Scientist: The target is a bacterial 2-oxoglutarate dehydrogenase complex dehydrogenase E1 component-like protein, possibly one domain of it: MKVLSIIEPWATLIKEGKKVIETRSWKTSYRGELYIHASNKKIKRNDAHTSELLKLIPNVPMGYGNIICKCRLVDCVYMDQEFLDMIQKDKQEFLCGEYSLGRYAWILEDVEILEKPIPAKGHLNIWNYEVSE

The starting binder is a 123-residue nanobody: QVQLQESGGGLVQAGGSLRLSCAASGQISRLRAMGWFRQAPGKEREFVALIIWNDGSTYYADSVQGRFTISRDNAETTVYLQMNSLKPEDTAVYYCAAFRVVISIRNQDRAYWGQGTQVTVSS

A model of the two together, with the target as the first chain:
Amino acid sequence: MKVLSIIEPWATLIKEGKKVIETRSWKTSYRGELYIHASNKKIKRNDAHTSELLKLIPNVPMGYGNIICKCRLVDCVYMDQEFLDMIQKDKQEFLCGEYSLGRYAWILEDVEILEKPIPAKGHLNIWNYEVSE
Amino acid sequence: QVQLQESGGGLVQAGGSLRLSCAASGQISRLRAMGWFRQAPGKEREFVALIIWNDGSTYYADSVQGRFTISRDNAETTVYLQMNSLKPEDTAVYYCAAFRVVISIRNQDRAYWGQGTQVTVSS
């Protein structure tokens, strides 16, 4: 299983379909199935930006320490000025990521919530979760 | 997985009006935007209007600002383009488009497209 660890509430925003772009400072050539892991880092409740994000997912518990959903990584797009001008038209998506020149947008499709979250420790980058069968 | 069906095209005299409709069906719950593009003979397909699904924000090409209005019917997932004060240069095939991600406006391969409807404005 290919997995990406994401800090809450951004991981849960993906799970709930409110966020469909993951923003990163680095590009990837990987395409295909991608599992989303919610890292253990606790949310900053006294942060205004975090409060706005949480309004998109009211009464949804955070998935700390679990693989919570899967999706499909379909594209990785460089953020130039034309990209930044375009993404600002989608105010909800813009709120859900860090958008600046020179970063990368990882386009996610087909989010599917896992019926049973999978406990796991987080790792950097795209990492492999080994399935014991 | 998203199907788009346009209607409302036709022949109209300059200064006249037309209303285009686009009905979306299929897996429409994940759409983030819908819009209209047009293609005149010998020209590239160009952006006309966009509506953001969640908040209803609208955007227009400079050439149609103030003459065209995009709107939607939330109950039926239908988008409309009201075209007023039509000019001969508005003559084109008009395409409805749907997007799961707004930045896909730049990548037509990731958009869902209708078959197009002809609009002809006679002088």

Where does it sit?

Colleague: On helices spanning target residues Glu82 to Glu93, and on neighboring strands. Numbering runs sequentially along each chain, with no antibody scheme. Every structure and outcome here is a computed prediction, not a measurement.

In the binder's CDR3, Val101, Val102, Ile103 and Ile105 cover a hydrophobic patch that includes target Ile21, Phe83, Met86 and Ile87. Around it, binder arginines pair with acidic target residues. In CDR2, Ile52 and Tyr59 rest against target Lys89.

Scientist: What does changing the binder's Asn54 to Arg do?

Colleague: It ranks far worse. This CDR2 asparagine only grazes target Gln92. Arginine packs against Gln92 and hydrogen-bonds to it, but brings its positive charge near target Lys18, while binder Ile103 loses contact with target Ile87. Repulsion may outweigh the new bond.

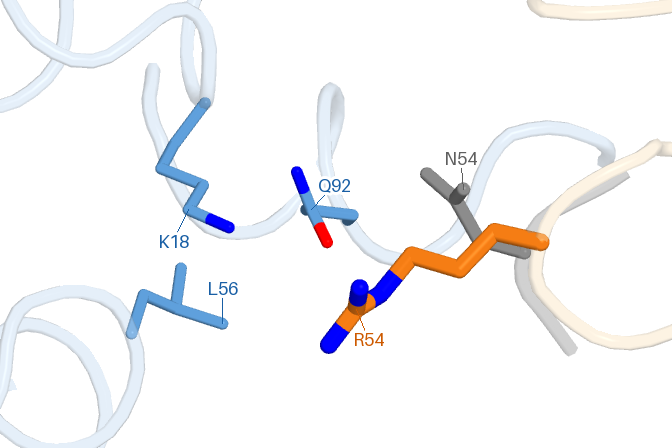
Asn54 to Arg, with the old side chain gray, the new one orange, and target Lys18, Leu56 and Gln92 blue. Here and below, any dashes link polar atoms that lie close in one sampled model; the discussion ignores those that don't recur across predictions.

Scientist: And Tyr59 to Lys?

Colleague: That is predicted to be very harmful. The tyrosine lies against target Lys89, whereas the variant cannot be placed reliably. An aromatic ring can cushion a lysine's hydrocarbon stem, and a second lysine would plausibly repel it.

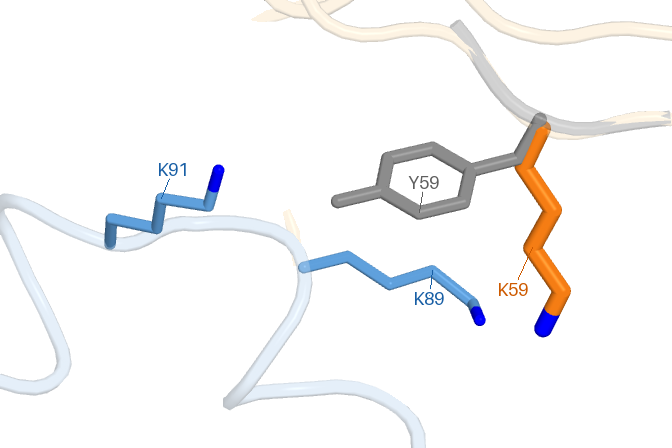
Tyr59 to Lys, overlaid on the earlier design's pose, with target Lys89 and Lys91.

Scientist: What about Asp55 to Tyr, also in CDR2?

Colleague: It ranks worse than the starting design. Aspartate just reaches target Lys91, and tyrosine packs against it. Elsewhere, binder Ile103 loses target Ile87, and binder Arg110 switches its salt bridge from target Asp75 to Glu109, approaching the target's positive Arg72. The added packing may not repay losing a negative charge near a lysine.

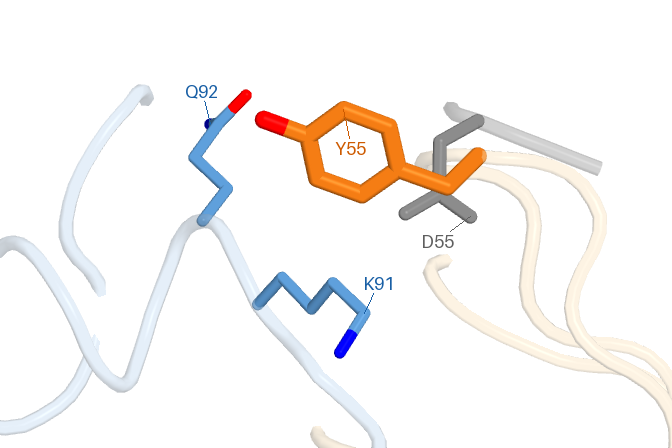
Asp55 to Tyr beside target Lys91 and Gln92.

Scientist: How does Asn54 to Leu fare?

Colleague: The substitution is predicted to be harmful. Leucine, like asparagine, hardly meets target Gln92. Binder Asn107 gains a hydrogen bond to target Asp75, but binder Ile103 again leaves Ile87. A hydrophobic side chain probably has little to gain in this polar spot.

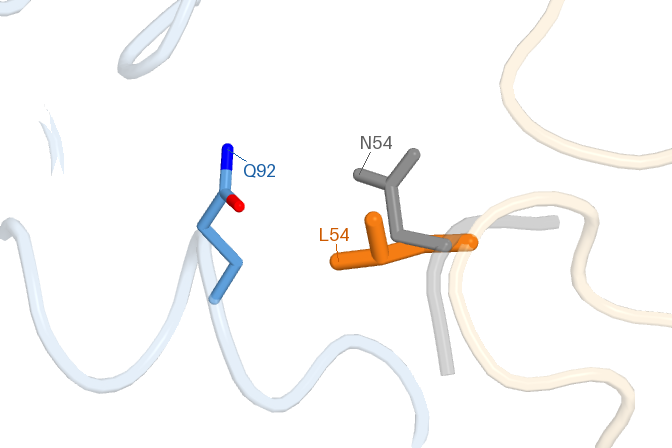
Asn54 to Leu beside target Gln92.

Scientist: Suppose Ile52 to Leu comes together with Tyr59 to Arg.

Colleague: The pair ranks far worse than the start. Both original residues touch target Lys89, and the variant has no dependable placement. A positive charge at 59 is again suspect, though the two effects cannot be separated.

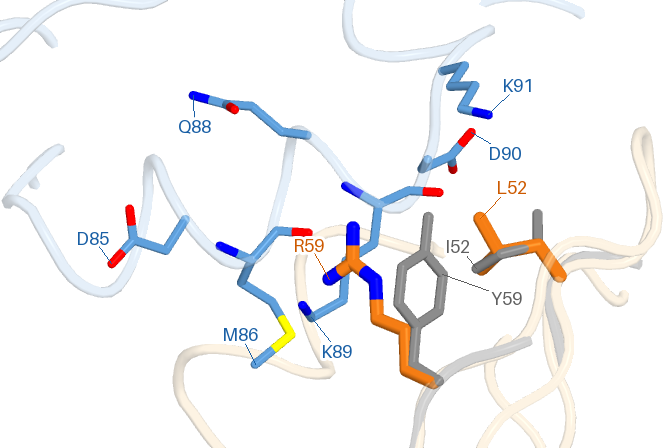
Ile52 to Leu and Tyr59 to Arg, overlaid on the earlier design's pose, with target residues including Met86, Lys89 and Asp90.

Scientist: What happens with Trp53 to Arg?

Colleague: It ranks better and becomes the best design so far. Neither side chain at this CDR2 position keeps a consistent contact with the target, so the contacts do not explain the gain.

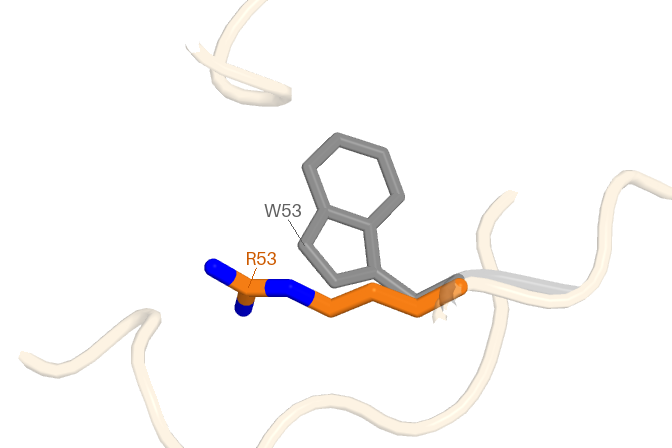
Trp53 to Arg, with no target residue near enough to draw.

Scientist: Keeping Arg53, what about Asn54 to Arg with Tyr59 to Ser?

Colleague: Together they are predicted to be very harmful. In the best design so far, Asn54 hydrogen-bonds to target Gln92, while Tyr59 leans on target Lys89 and hydrogen-bonds to Lys91. The variant's position is too uncertain to assign contacts. Arg54 fares badly alone, so this says little about serine.

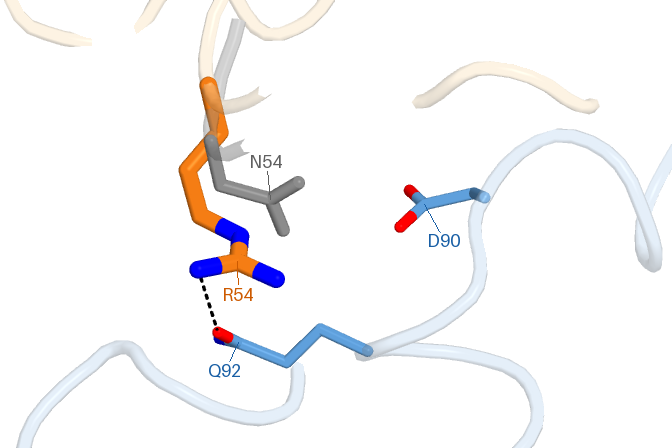
The Asn54 to Arg substitution of this pair, with target Asp90 and Gln92.

Scientist: And Ile105 to Leu, in CDR3?

Colleague: That is predicted to be helpful, and it is carried forward with Arg53. Both side chains sit against target Met86. With leucine, binder Val102 gains a backbone-to-backbone hydrogen bond with target Ile87, although binder Arg30 stops packing against target Asp110. Moving the side chain's branch away from the backbone may let the loop settle better on the helix.

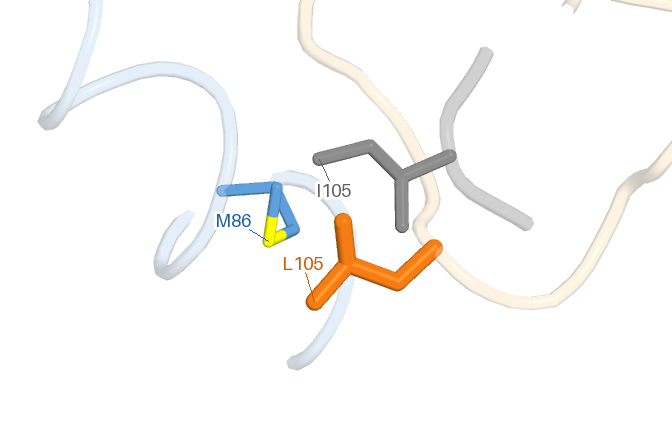
Ile105 to Leu beside target Met86.

Scientist: How about Asn54 to Gly with Tyr59 to Leu?

Colleague: This variant ranks far worse. Glycine gives up the hydrogen bond to target Gln92, and leucine only brushes target Lys89. CDR3 picks up some packing but loses its backbone bond to target Ile87 and its salt bridge to target Asp75. Either substitution, or both, could be responsible.

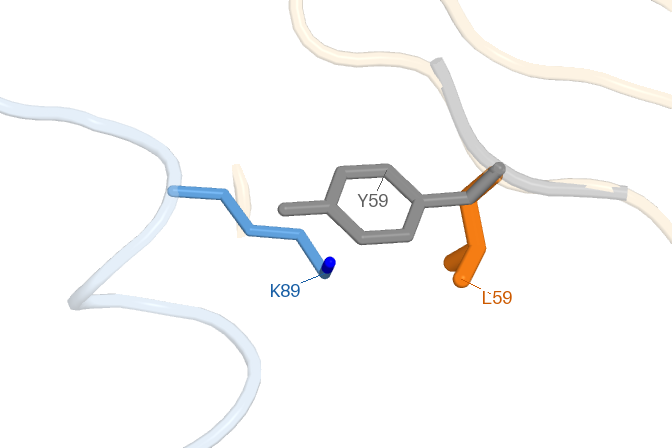
Tyr59 to Leu beside target Lys89, with the old binder overlaid on the new pose.

Scientist: What does Val101 to Ile do?

Colleague: It ranks worse than the best design so far. Either residue at this CDR3 position contacts target Ile21, so the extra carbon finds no new partner. The contacts give no clear reason for the drop.

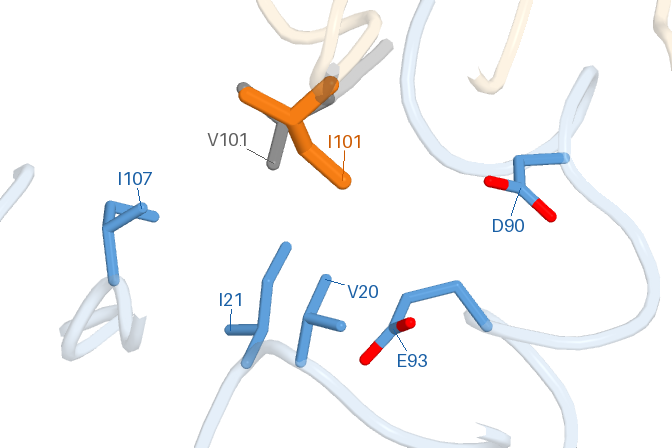
Val101 to Ile among target Val20, Ile21, Asp90, Glu93 and Ile107.

Scientist: And Asn54 to Arg alone, now that Arg53 and Leu105 are present?

Colleague: It is again predicted to be very harmful. Arginine keeps the hydrogen bond to target Gln92 and adds packing there, and binder Arg110 gains contacts with target Val74. However, the backbone bond between binder Val102 and target Ile87 disappears, suggesting that the long side chain disturbs how the binder sits.

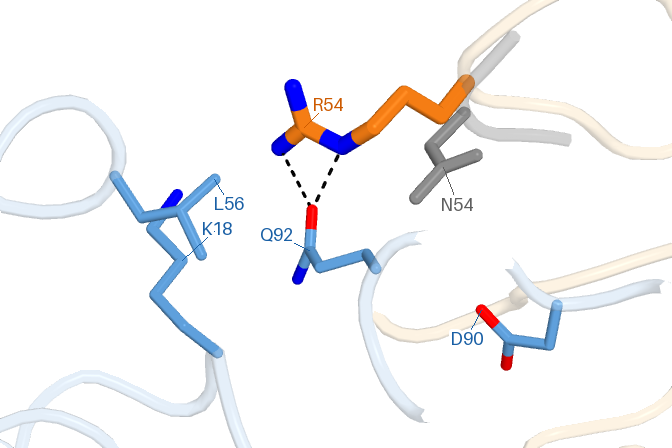
Asn54 to Arg with target Lys18, Leu56, Asp90 and Gln92.

Scientist: What about Asn54 to Lys?

Colleague: Lysine also ranks far worse. The hydrogen bond to target Gln92 survives, and binder Val101 gains contact with target Val20, but binder Val102 loses its hold on target Met86, Ile87 and Asp90. Bonding to Gln92 is apparently not enough; asparagine's compact, neutral, polar side chain may be what fits.

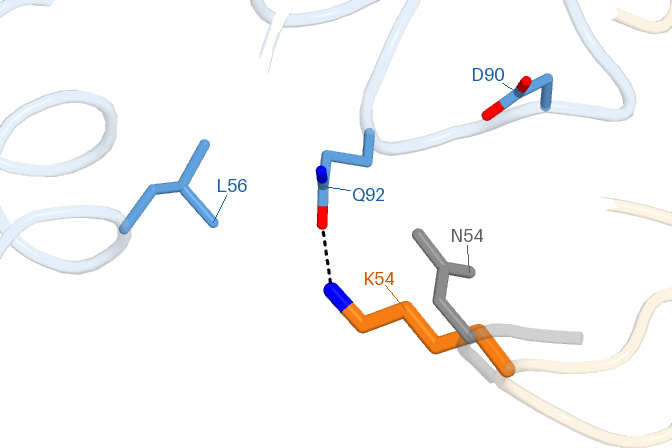
Asn54 to Lys with target Leu56, Asp90 and Gln92.

Scientist: Suppose Tyr59 to Ser is combined with Val101 to Ile.

Colleague: The combination ranks better, and both substitutions join the best design so far. Serine keeps contact with target Lys89 and adds a hydrogen bond to its backbone. Ile101 reaches target Ile107 as well as Ile21. Binder Phe47 and Leu50 now meet Lys89 in place of Ile52. In CDR1, Arg30 gains a salt bridge to target Glu109, while Arg32 loses its links to target Lys18 and Glu93.

Since Ile101 alone ranks worse on the same background, serine makes the difference here, perhaps by leaving room for a different fit around Lys89. Whether it would help without Ile101 is unknown.

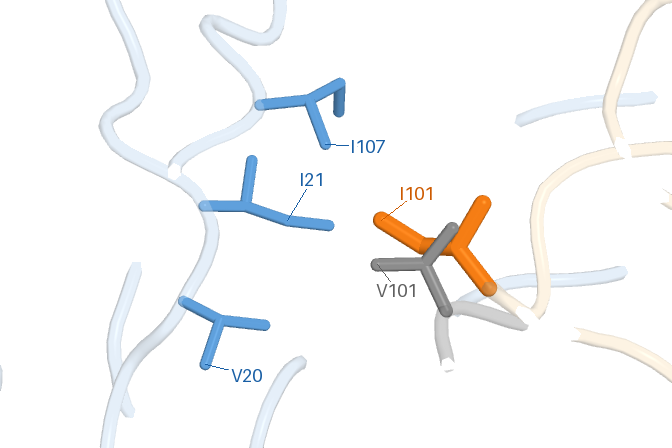
The Val101 to Ile substitution of this pair, with target Val20, Ile21 and Ile107.

Scientist: How does Ile52 to Pro fare?

Colleague: Proline is predicted to be very harmful. Ile52 now rests against target Asp90, and the variant yields no trustworthy arrangement. Proline restricts the backbone and removes its amide hydrogen, which may distort CDR2.

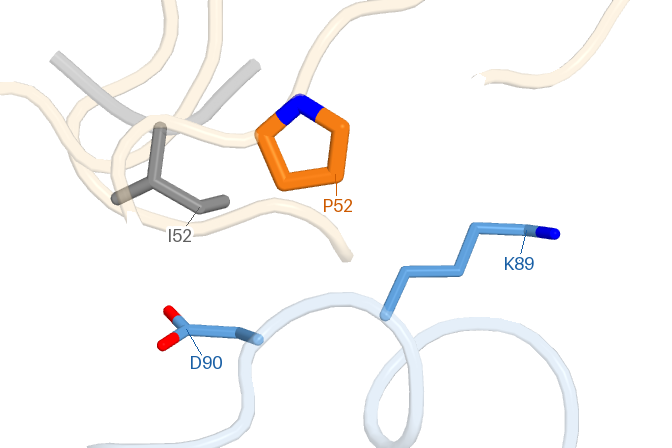
Ile52 to Pro beside target Lys89 and Asp90.

Scientist: And Asp55 to Ser?

Colleague: It ranks far worse. Aspartate only skims target Gln92, yet with serine the binder cannot be placed with confidence. So light a contact does not explain the loss. Both serine and tyrosine remove a negative charge, which might support the loop or complement nearby target lysines.

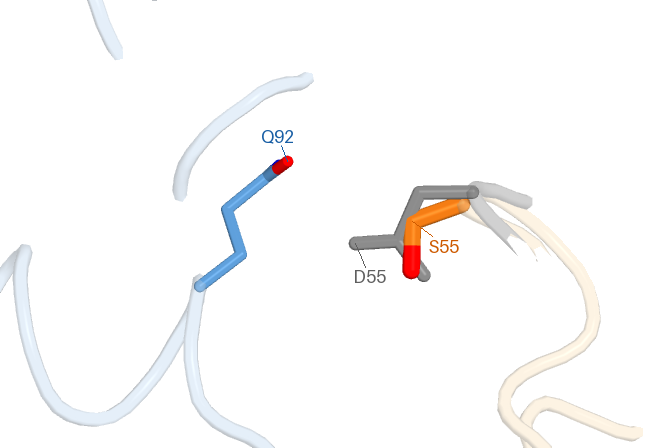
Asp55 to Ser, overlaid on the earlier design's pose, with target Gln92.

Scientist: Which design is best overall?

Colleague: The one carrying Trp53 to Arg, Tyr59 to Ser, Val101 to Ile and Ile105 to Leu. It ranks far better than the start, and its interface is predicted with confidence. Its sequence is: QVQLQESGGGLVQAGGSLRLSCAASGQISRLRAMGWFRQAPGKEREFVALIIRNDGSTSYADSVQGRFTISRDNAETTVYLQMNSLKPEDTAVYYCAAFRIVISLRNQDRAYWGQGTQVTVSS

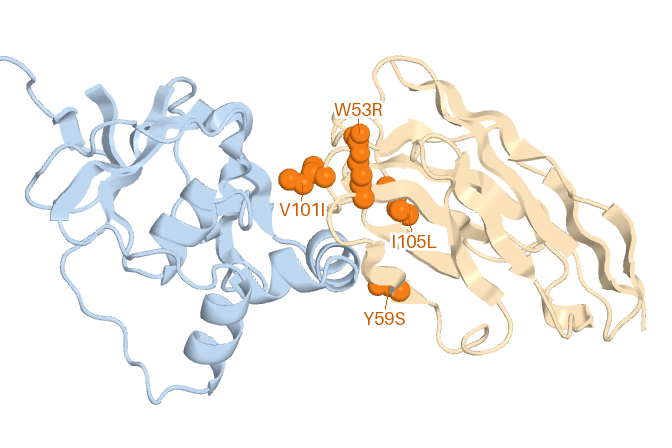
The whole final complex, with the target pale blue, the binder pale orange, and side chains that differ from the start as orange spheres.

Scientist: So what does this target want from a binder?

Colleague: The predictions favor a hydrophobic CDR3 center. Binder Ile101 covers target Ile21 and Ile107, and Ile103 covers target Val77 and Phe83. Binder Val102 and Leu105 join Phe37 and Phe99 around target Met86, with Val102 also bonding to the backbone of target Ile87.

Around that center, they favor binder arginines facing target acids: Arg30 and Arg100 with Glu109, Arg32 with Asp90, Arg106 with Glu82, and Arg110 with Asp75, though no variant tests these directly.

In CDR2, they favor Ile52, Arg53, Asn54 and Asp55, plus a small, hydrogen-bonding serine at 59 when paired with Ile101. They disfavor positive side chains at 54 or 59, leucine at 54, proline at 52, and loss of the acid at 55. An added local contact is not enough to improve the prediction, so each substitution is best judged by how the whole interface responds.